The target is the snake venom vascular endothelial growth factor toxin barietin-like protein from Centruroides, or possibly one domain of it.

Target sequence: MITTMIMHIFFLLELMETSESSLRLSEHLIRMDKFGRCKYPLPKVVNVWSELPEELRRENVKYRPKCTILYRCSDDSGCCSLDSDHCVAEKMEEIQLEFYEFSMVFDSIVQKTTTLTFRNHTTCECRRRNQTGPTTVT

Starting minibinder sequence: SIEEEVRRFLEALDNPEEIRRYAEEMIAAVREGRLNDEQWRAAERALDRVARRQGRASGASPAGVEARRRELIRQFQAIIWRAIDED

In silico complex, binder last:
């Protein structure tokens, strides 16, 4: 009984914390310090064709799903303190995803299952916009 | 939409019910990853029957029937190809 009431109170507090209708300046600054920094990538829906190496981009081949979700660092992922900086990948890893591959051949369509490899960003960092630096791939 | 493309394709056919079933089944098959050669052969045989029926009704030459068959197969393939991307 008491445990159930505590859980309801906790749930209601969590809902109130997600309300964004009005924030005072100090609350806004705290929220940006906690969640607005360039640190972790966001999930981004990407077109599979656009991510493929050129040798796999053939007009007679399609993949399903035609889009996938990859984690990417960008200026949308976090704010950098310096205007000369932008939020970019610090670390990456390879991820393998299965797709249906359809090939159009001789007035037919052939289906198979294939595995495609992509890169996810795993951590982000602020980097000077005109500076090329190493990004760690694991 | 794919449904509209199927409808337009079937409007050119004098007895479209069988072809509608093949189209619906093959659209589902590409979306569920279960397309196979037997389905293509069955659909091609059904389209061949349509082309032969239309040729008999119109008095078409053997070459005219073959041209119609190829066009029907091409249109059907194009619909299924687009359905891979669109759901």
């Amino acid at each position: 009984m008491i445990t159930t009431m505590i859980m309801h109170i906790f749930f209601l507090l969590e809902l109130m914390e997600t309300s964004e209708s009005s924030l005072r300046l100090s609350e806004h600054l705290i929220r940006m310090d906690k969640f607005g920094r360039c640190k972790y990538p966001l999930p981004k829906v990407v077109n599979v064709w656009s991510e493929l190496p050129e040798e796999l981009r053939r007009e007679n081949v399609k993949y399903r799903p035609k889009c996938t979700i990859l984690y990417r660092c960008s200026d949308d992922s976090g704010c950098c303190s310096l205007d000369s900086d932008h939020c970019v990948a610090e670390k990456m890893e390879e991820i393998q995803l299965e797709f249906y591959e359809f090939s159009m051949v001789f007035d037919s369509i052939v289906q198979k299952t294939t595995t495609l490899t992509f890169r996810n960003h795993t951590t982000c960092e602020c980097r000077r916009r005109n500076q090329t630096g190493p990004t760690t791939v694991t | 939409s794919i449904e509209e493309e199927v409808r337009r394709f079937l409007e050119a056919l004098d007895n479209p019910e069988e072809i509608r079933r093949y189209a619906e089944e093959m659209i589902a098959a590409v979306r569920e990853g279960r397309l196979n050669d037997e389905q293509w052969r069955a659909a091609e045989r059904a389209l061949d029957r349509v082309a032969r029926r239309q040729g008999r009704a119109s008095g078409a030459s053997p070459a005219g029937v073959e041209a119609r068959r190829r066009e029907l197969i091409r249109q059907f393939q194009a619909i299924i190809w687009r359905a891979i991307d669109e759901d």

All structures and changes in binding described here are computed predictions, not experimental observations.

With L35V+R82D+I84V+D85M introduced, the binder's predicted affinity falls sharply. In the starting design, loop residue L35 rests against target I109 and Q111. On helix 4, R82 grazes target K62, I84 lies against K62 and F102, and D85 forms a salt bridge with K62. Shortening L35 and I84 and removing the charge of D85 could each hurt, but the variant has no reliable pose to show which matters.

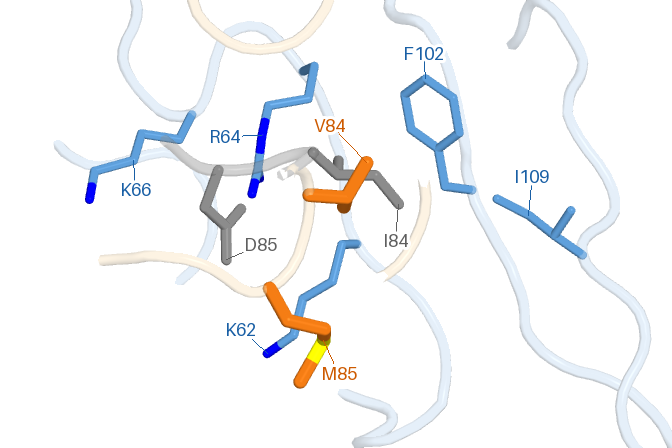
I84V and D85M near target K62, R64 and F102, with old side chains gray, new ones orange and target residues blue. Each close-up shows one of several predicted models, with close polar atoms joined by dashes; the text counts only contacts that most of the models share.

Predicted binding by R34Y+E44I+W81Q+D87Y trails far behind the starting design, again without a dependable pose. W81, on helix 4, normally covers target N60 to K62, F102 to M104, and I109, a surface too broad for glutamine. That is a plausible cause, though it cannot be separated from the other substitutions, including the loss of D87's salt bridge to target R64.

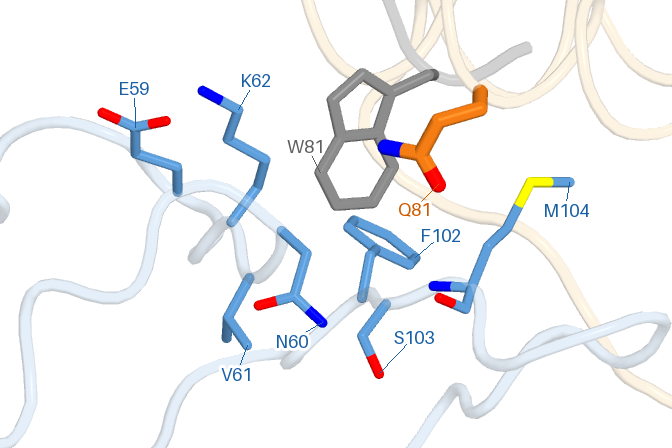
W81Q near target N60, V61, K62, F102, S103 and M104.

Should the binder carry L35M+Q77E, its affinity is expected to drop steeply. Q77, on helix 4, sits against target M104, D107 and I109 and hydrogen bonds to the S108 backbone. Glutamate would bring a negative charge beside D107, although the pose is uncertain and L35M may contribute.

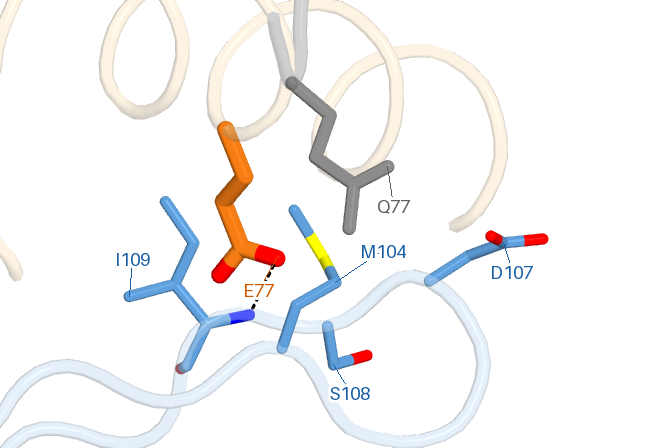
Q77E near target M104, D107, S108 and I109.

A29S+E32H+L35F+W40K is likely a setback. F35 keeps the leucine's contacts and adds target F102. On helix 3, W40 lay against target S108 and I109 and hydrogen bonded to the I109 backbone, whereas K40 only hydrogen bonds to S108. Binder R31 also lets go of target R64, and positions 29 and 32 lose their faint contacts. Uncovering I109 may be costly, but no substitution is isolated.

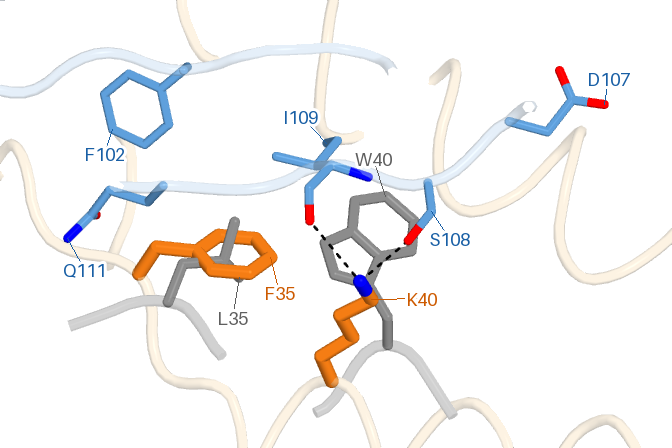
L35F and W40K near target F102, S108, I109 and Q111.

With I84W, the binder's modelled hold on the target loosens greatly, and no trustworthy pose remains. Isoleucine fits against target K62 and F102 while its backbone hydrogen bonds to R64. The indole is probably too bulky for this spot.

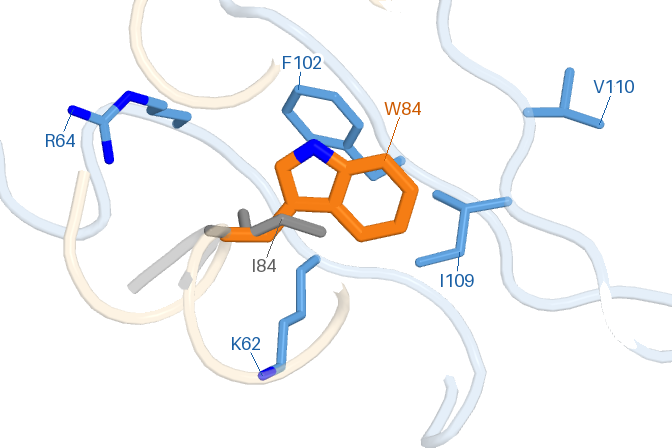
I84W laid onto the earlier design's pose, near target K62, R64 and F102.

With W40L introduced, computed affinity falls a long way. Leucine only brushes target I109, giving up the tryptophan's packing against S108 and I109 and its hydrogen bond. Binder V30 also loses contact with target F102. Hydrophobicity alone seems insufficient here, where the indole offers both reach and an NH donor.

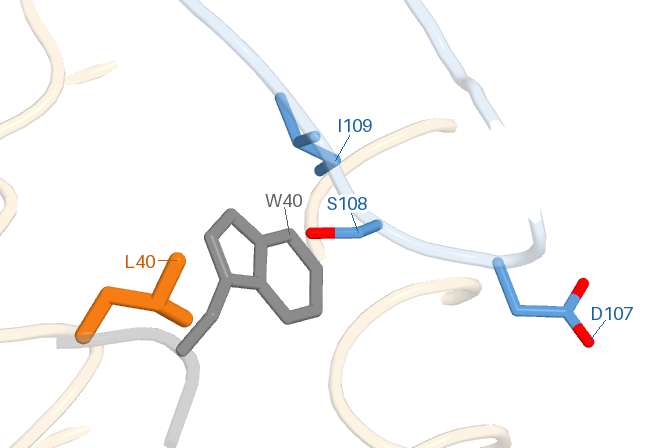
W40L near target D107, S108 and I109.

Predicted binding by Q77L surpasses that of the starting design. Leucine gives up the hydrogen bond to the target S108 backbone but nestles against M104, D107, S108 and I109, while binder W40 no longer leans on I109. Nonpolar contact with M104 and I109 may outweigh these losses. Q77L is carried forward as the best design so far.

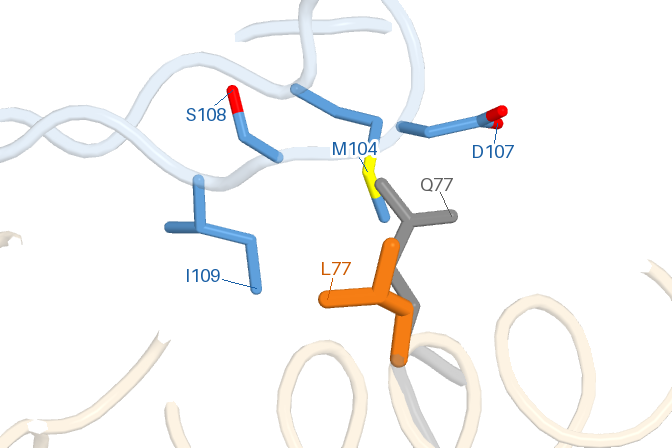
Q77L near target M104, D107, S108 and I109.

Should the binder also carry R70K+D85P, its predicted affinity drops sharply, with no credible pose. Both positions are on helix 4, where R70 forms a salt bridge with target D107 in this design, and D85 with K62. Proline removes the latter pairing and may distort the helix end, while lysine keeps the charge but shortens the reach.

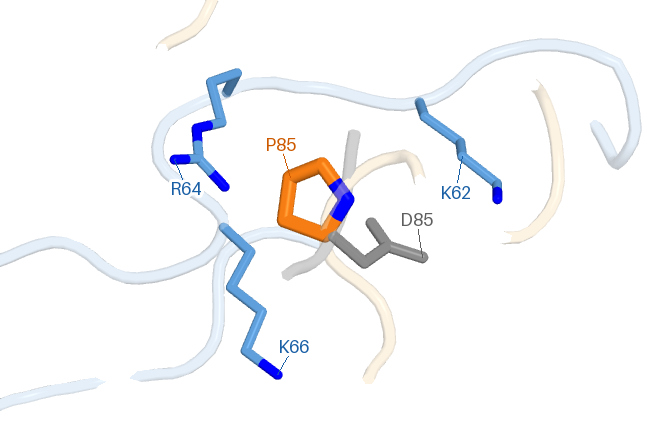
D85P near target K62, R64 and K66.

L77F is likely a major setback, and the model cannot place the variant with confidence. The space among target M104, D107, S108 and I109 accepts glutamine or leucine, so a rigid aromatic ring probably overfills it.

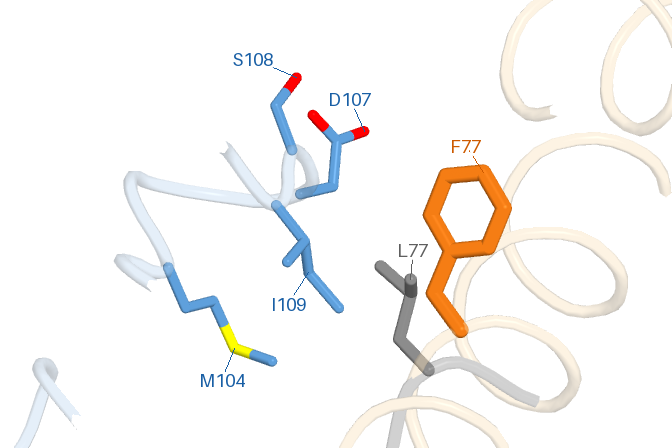
L77F near target M104, D107, S108 and I109.

With V30A, the predicted hold loosens greatly. Valine on helix 2 presses against target F102, whereas alanine only skims F102 and Q111. Binder W40 and I84 gain contact with target I109, but L35 loses its packing on Q111, and I84 on K62. The valine's branches appear to help seat the surrounding interface.

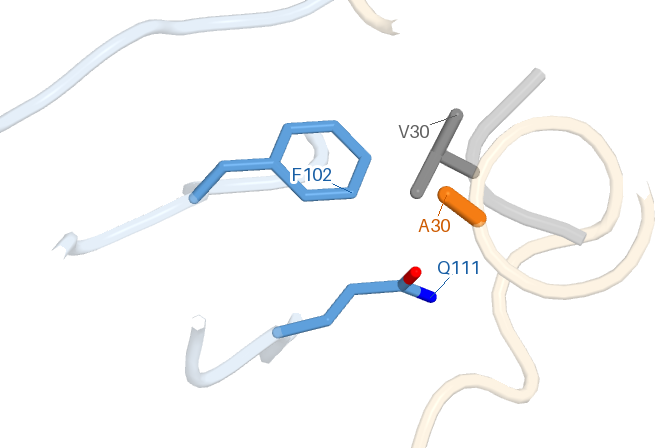
V30A near target F102 and Q111.

With I80W introduced, modelled affinity falls steeply and the pose becomes unreliable. I80, on helix 4, meets target I109, which binder L35, L77 and W81 also surround. There is probably no room for another large ring.

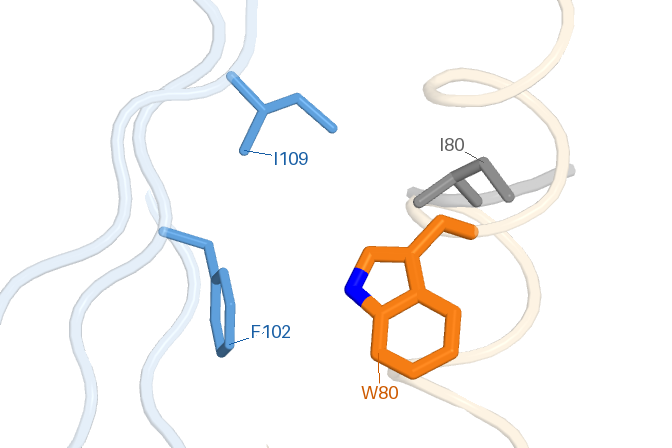
I80W near target F102 and I109.

Predicted binding by R34Q resembles that of the best design so far. This loop position hydrogen bonds to target Q111 through its backbone with either residue, which likely explains why the side chain matters little. R34 is retained.

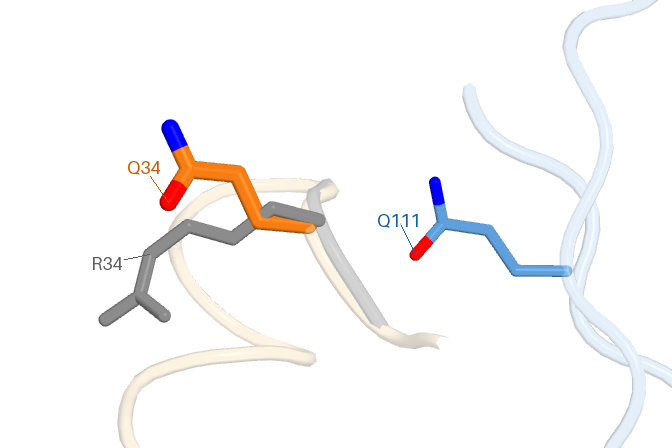
R34Q near target Q111.

Should the binder carry E32D+L77E+I84V+D85E, its affinity is expected to drop greatly, with no dependable pose. As in an earlier trial, glutamate at 77 would put an acid beside target D107 and the nonpolar M104 and I109. Valine at 84 would also offer less surface to target F102, so the cause remains open.

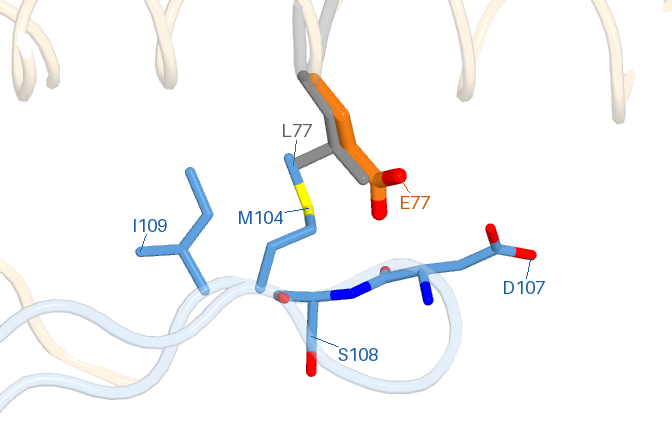
L77E laid onto the earlier design's pose, near target M104, D107, S108 and I109.

A83E is likely a large setback, leaving the pose uncertain. A83, near the end of helix 4, makes only glancing contact with target R64, so the contacts do not explain this result.

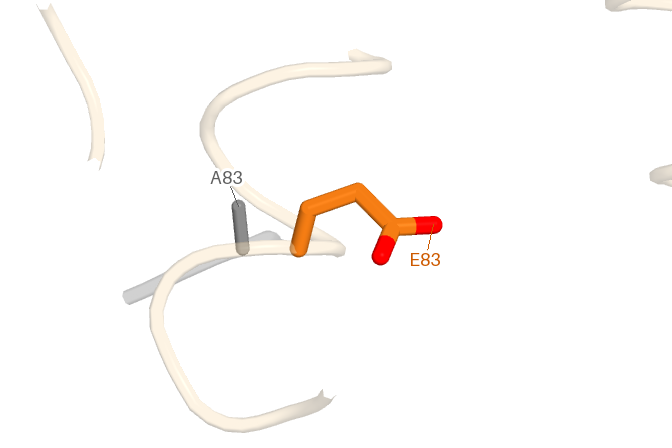
A83E laid onto the earlier design's pose, with no target residue close enough to draw.

With E44K+L77Q, the predicted hold tightens. On helix 3, E44 had no stable contact, but K44 lies against target D107 and forms a salt bridge with it. The restored Q77 hydrogen bonds to the target backbone at V105 and S108, and binder W40 regains I109. This variant differs from the starting design only by E44K, which points to the complementary charge as the source of its advantage. It becomes the best design so far.

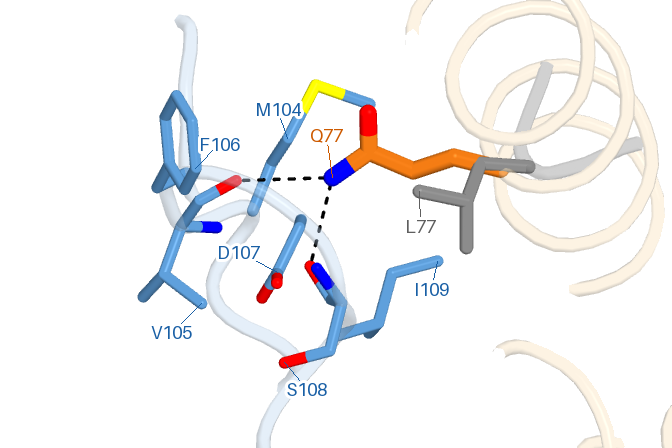
L77Q near target M104, V105, D107, S108 and I109.

With D48E introduced, computed affinity holds about steady. Neither acid at this helix 3 position makes lasting contact with the target, and D48 stays.

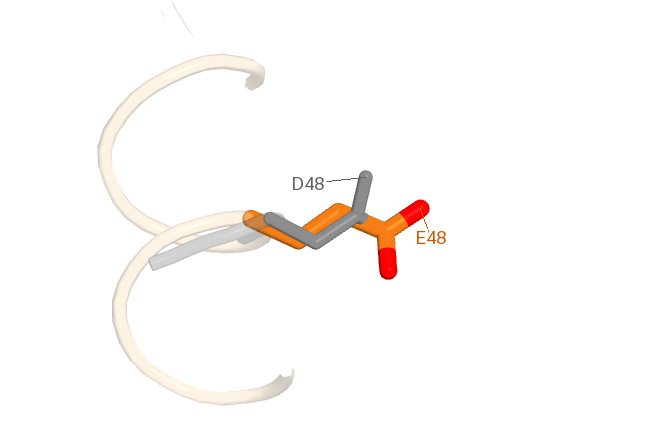
D48E, with no target residue close enough to draw.

Predicted binding by I27V+A28E+G33R+R70Y surpasses that of the best design so far. In the loop, R33 keeps the glycine's backbone hydrogen bond to target Q111 and adds packing against R64, Y100 and F102, despite sharing a positive charge with R64. R70 had no stable contact in the preceding design, while Y70 reaches target F106. Binder R31 releases target R64, but I84 now rests against it and D85 gains a salt bridge to it. Positions 27 and 28, on helix 2, make no steady contact. The added aromatic coverage plausibly helps, though no single substitution can be credited. All four are carried forward.

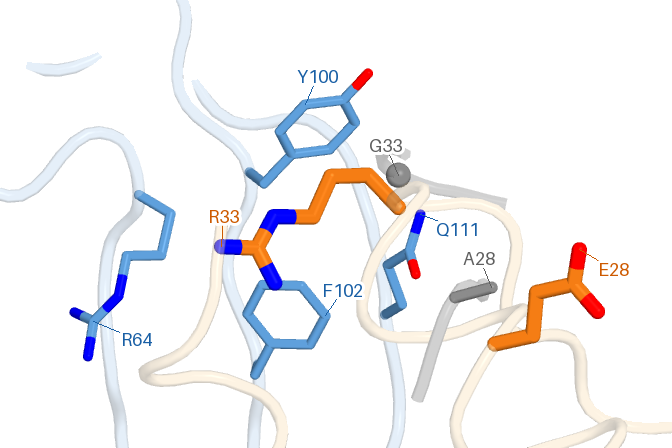
G33R and A28E, with target R64, Y100, F102 and Q111.

Should the binder carry R33Q+L35Q+K44Q+R82K, its predicted affinity falls sharply. Q33 contacts only target Y100, and Q35 leaves I109 and merely grazes Q111. Q44 trades the salt bridge with target D107 for a hydrogen bond to its backbone, while K82 loses a marginal contact with K62. Binder V30 also slips off target F102. Nonpolar contact and charge pairing are lost together, and either may be responsible.

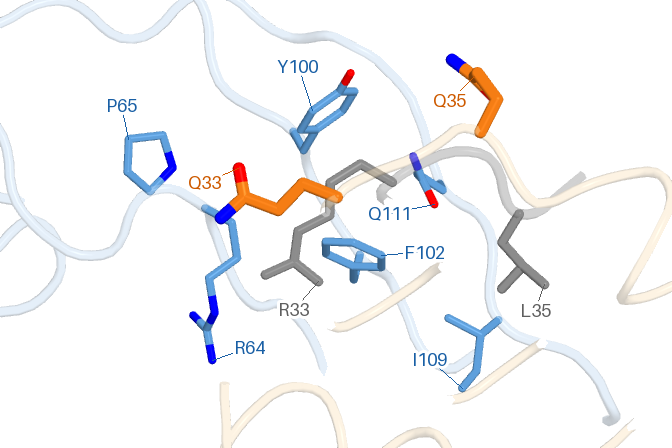
R33Q and L35Q near target R64, Y100, F102, I109 and Q111.

The best design overall carries I27V+A28E+G33R+E44K+R70Y. It has a confidently modelled interface and is predicted to bind far better than the starting design.

Final sequence: SIEEEVRRFLEALDNPEEIRRYAEEMVEAVRERRLNDEQWRAAKRALDRVARRQGRASGASPAGVEARRYELIRQFQAIIWRAIDED

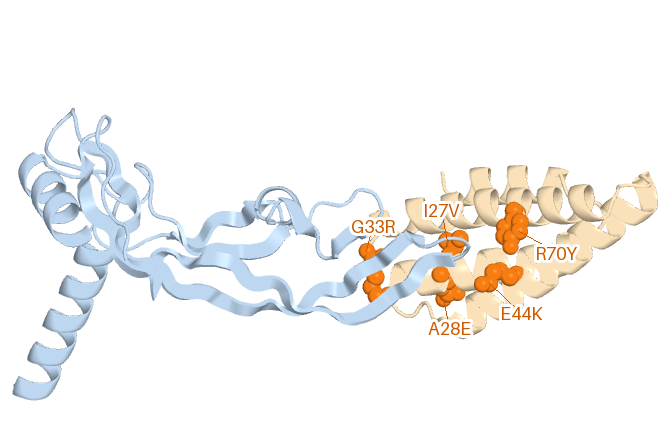
The final complex, with the target pale blue, the binder pale orange and side chains that differ from the start as orange spheres.

The predictions favor a binder that closely covers the target's nonpolar strand residues F102, M104 and I109. Binder W81 spans this patch, with V30, L35, I80 and I84 supplying aliphatic contacts and W40 providing both a broad ring and a hydrogen bond. Size matters in both directions: shrinking 30 or 40 is disfavored, as are aromatic rings at 77, 80 and 84. Position 77 suits a neutral, medium-sized side chain, either leucine for packing or glutamine for hydrogen bonds to the target backbone.

Around this core, the predictions favor lysine at binder position 44 opposite target D107, and aspartate at 85 beside target K62 and R64. The backbone of binder residues 33 to 35 engages target Q111, while R33 and Y70 extend the interface to target Y100 and F106, although their benefit appears only in combination. Positions 34 and 48 tolerate the substitutions tried. Glutamate is best avoided at 83, and probably at 77, where the evidence comes only from combined substitutions.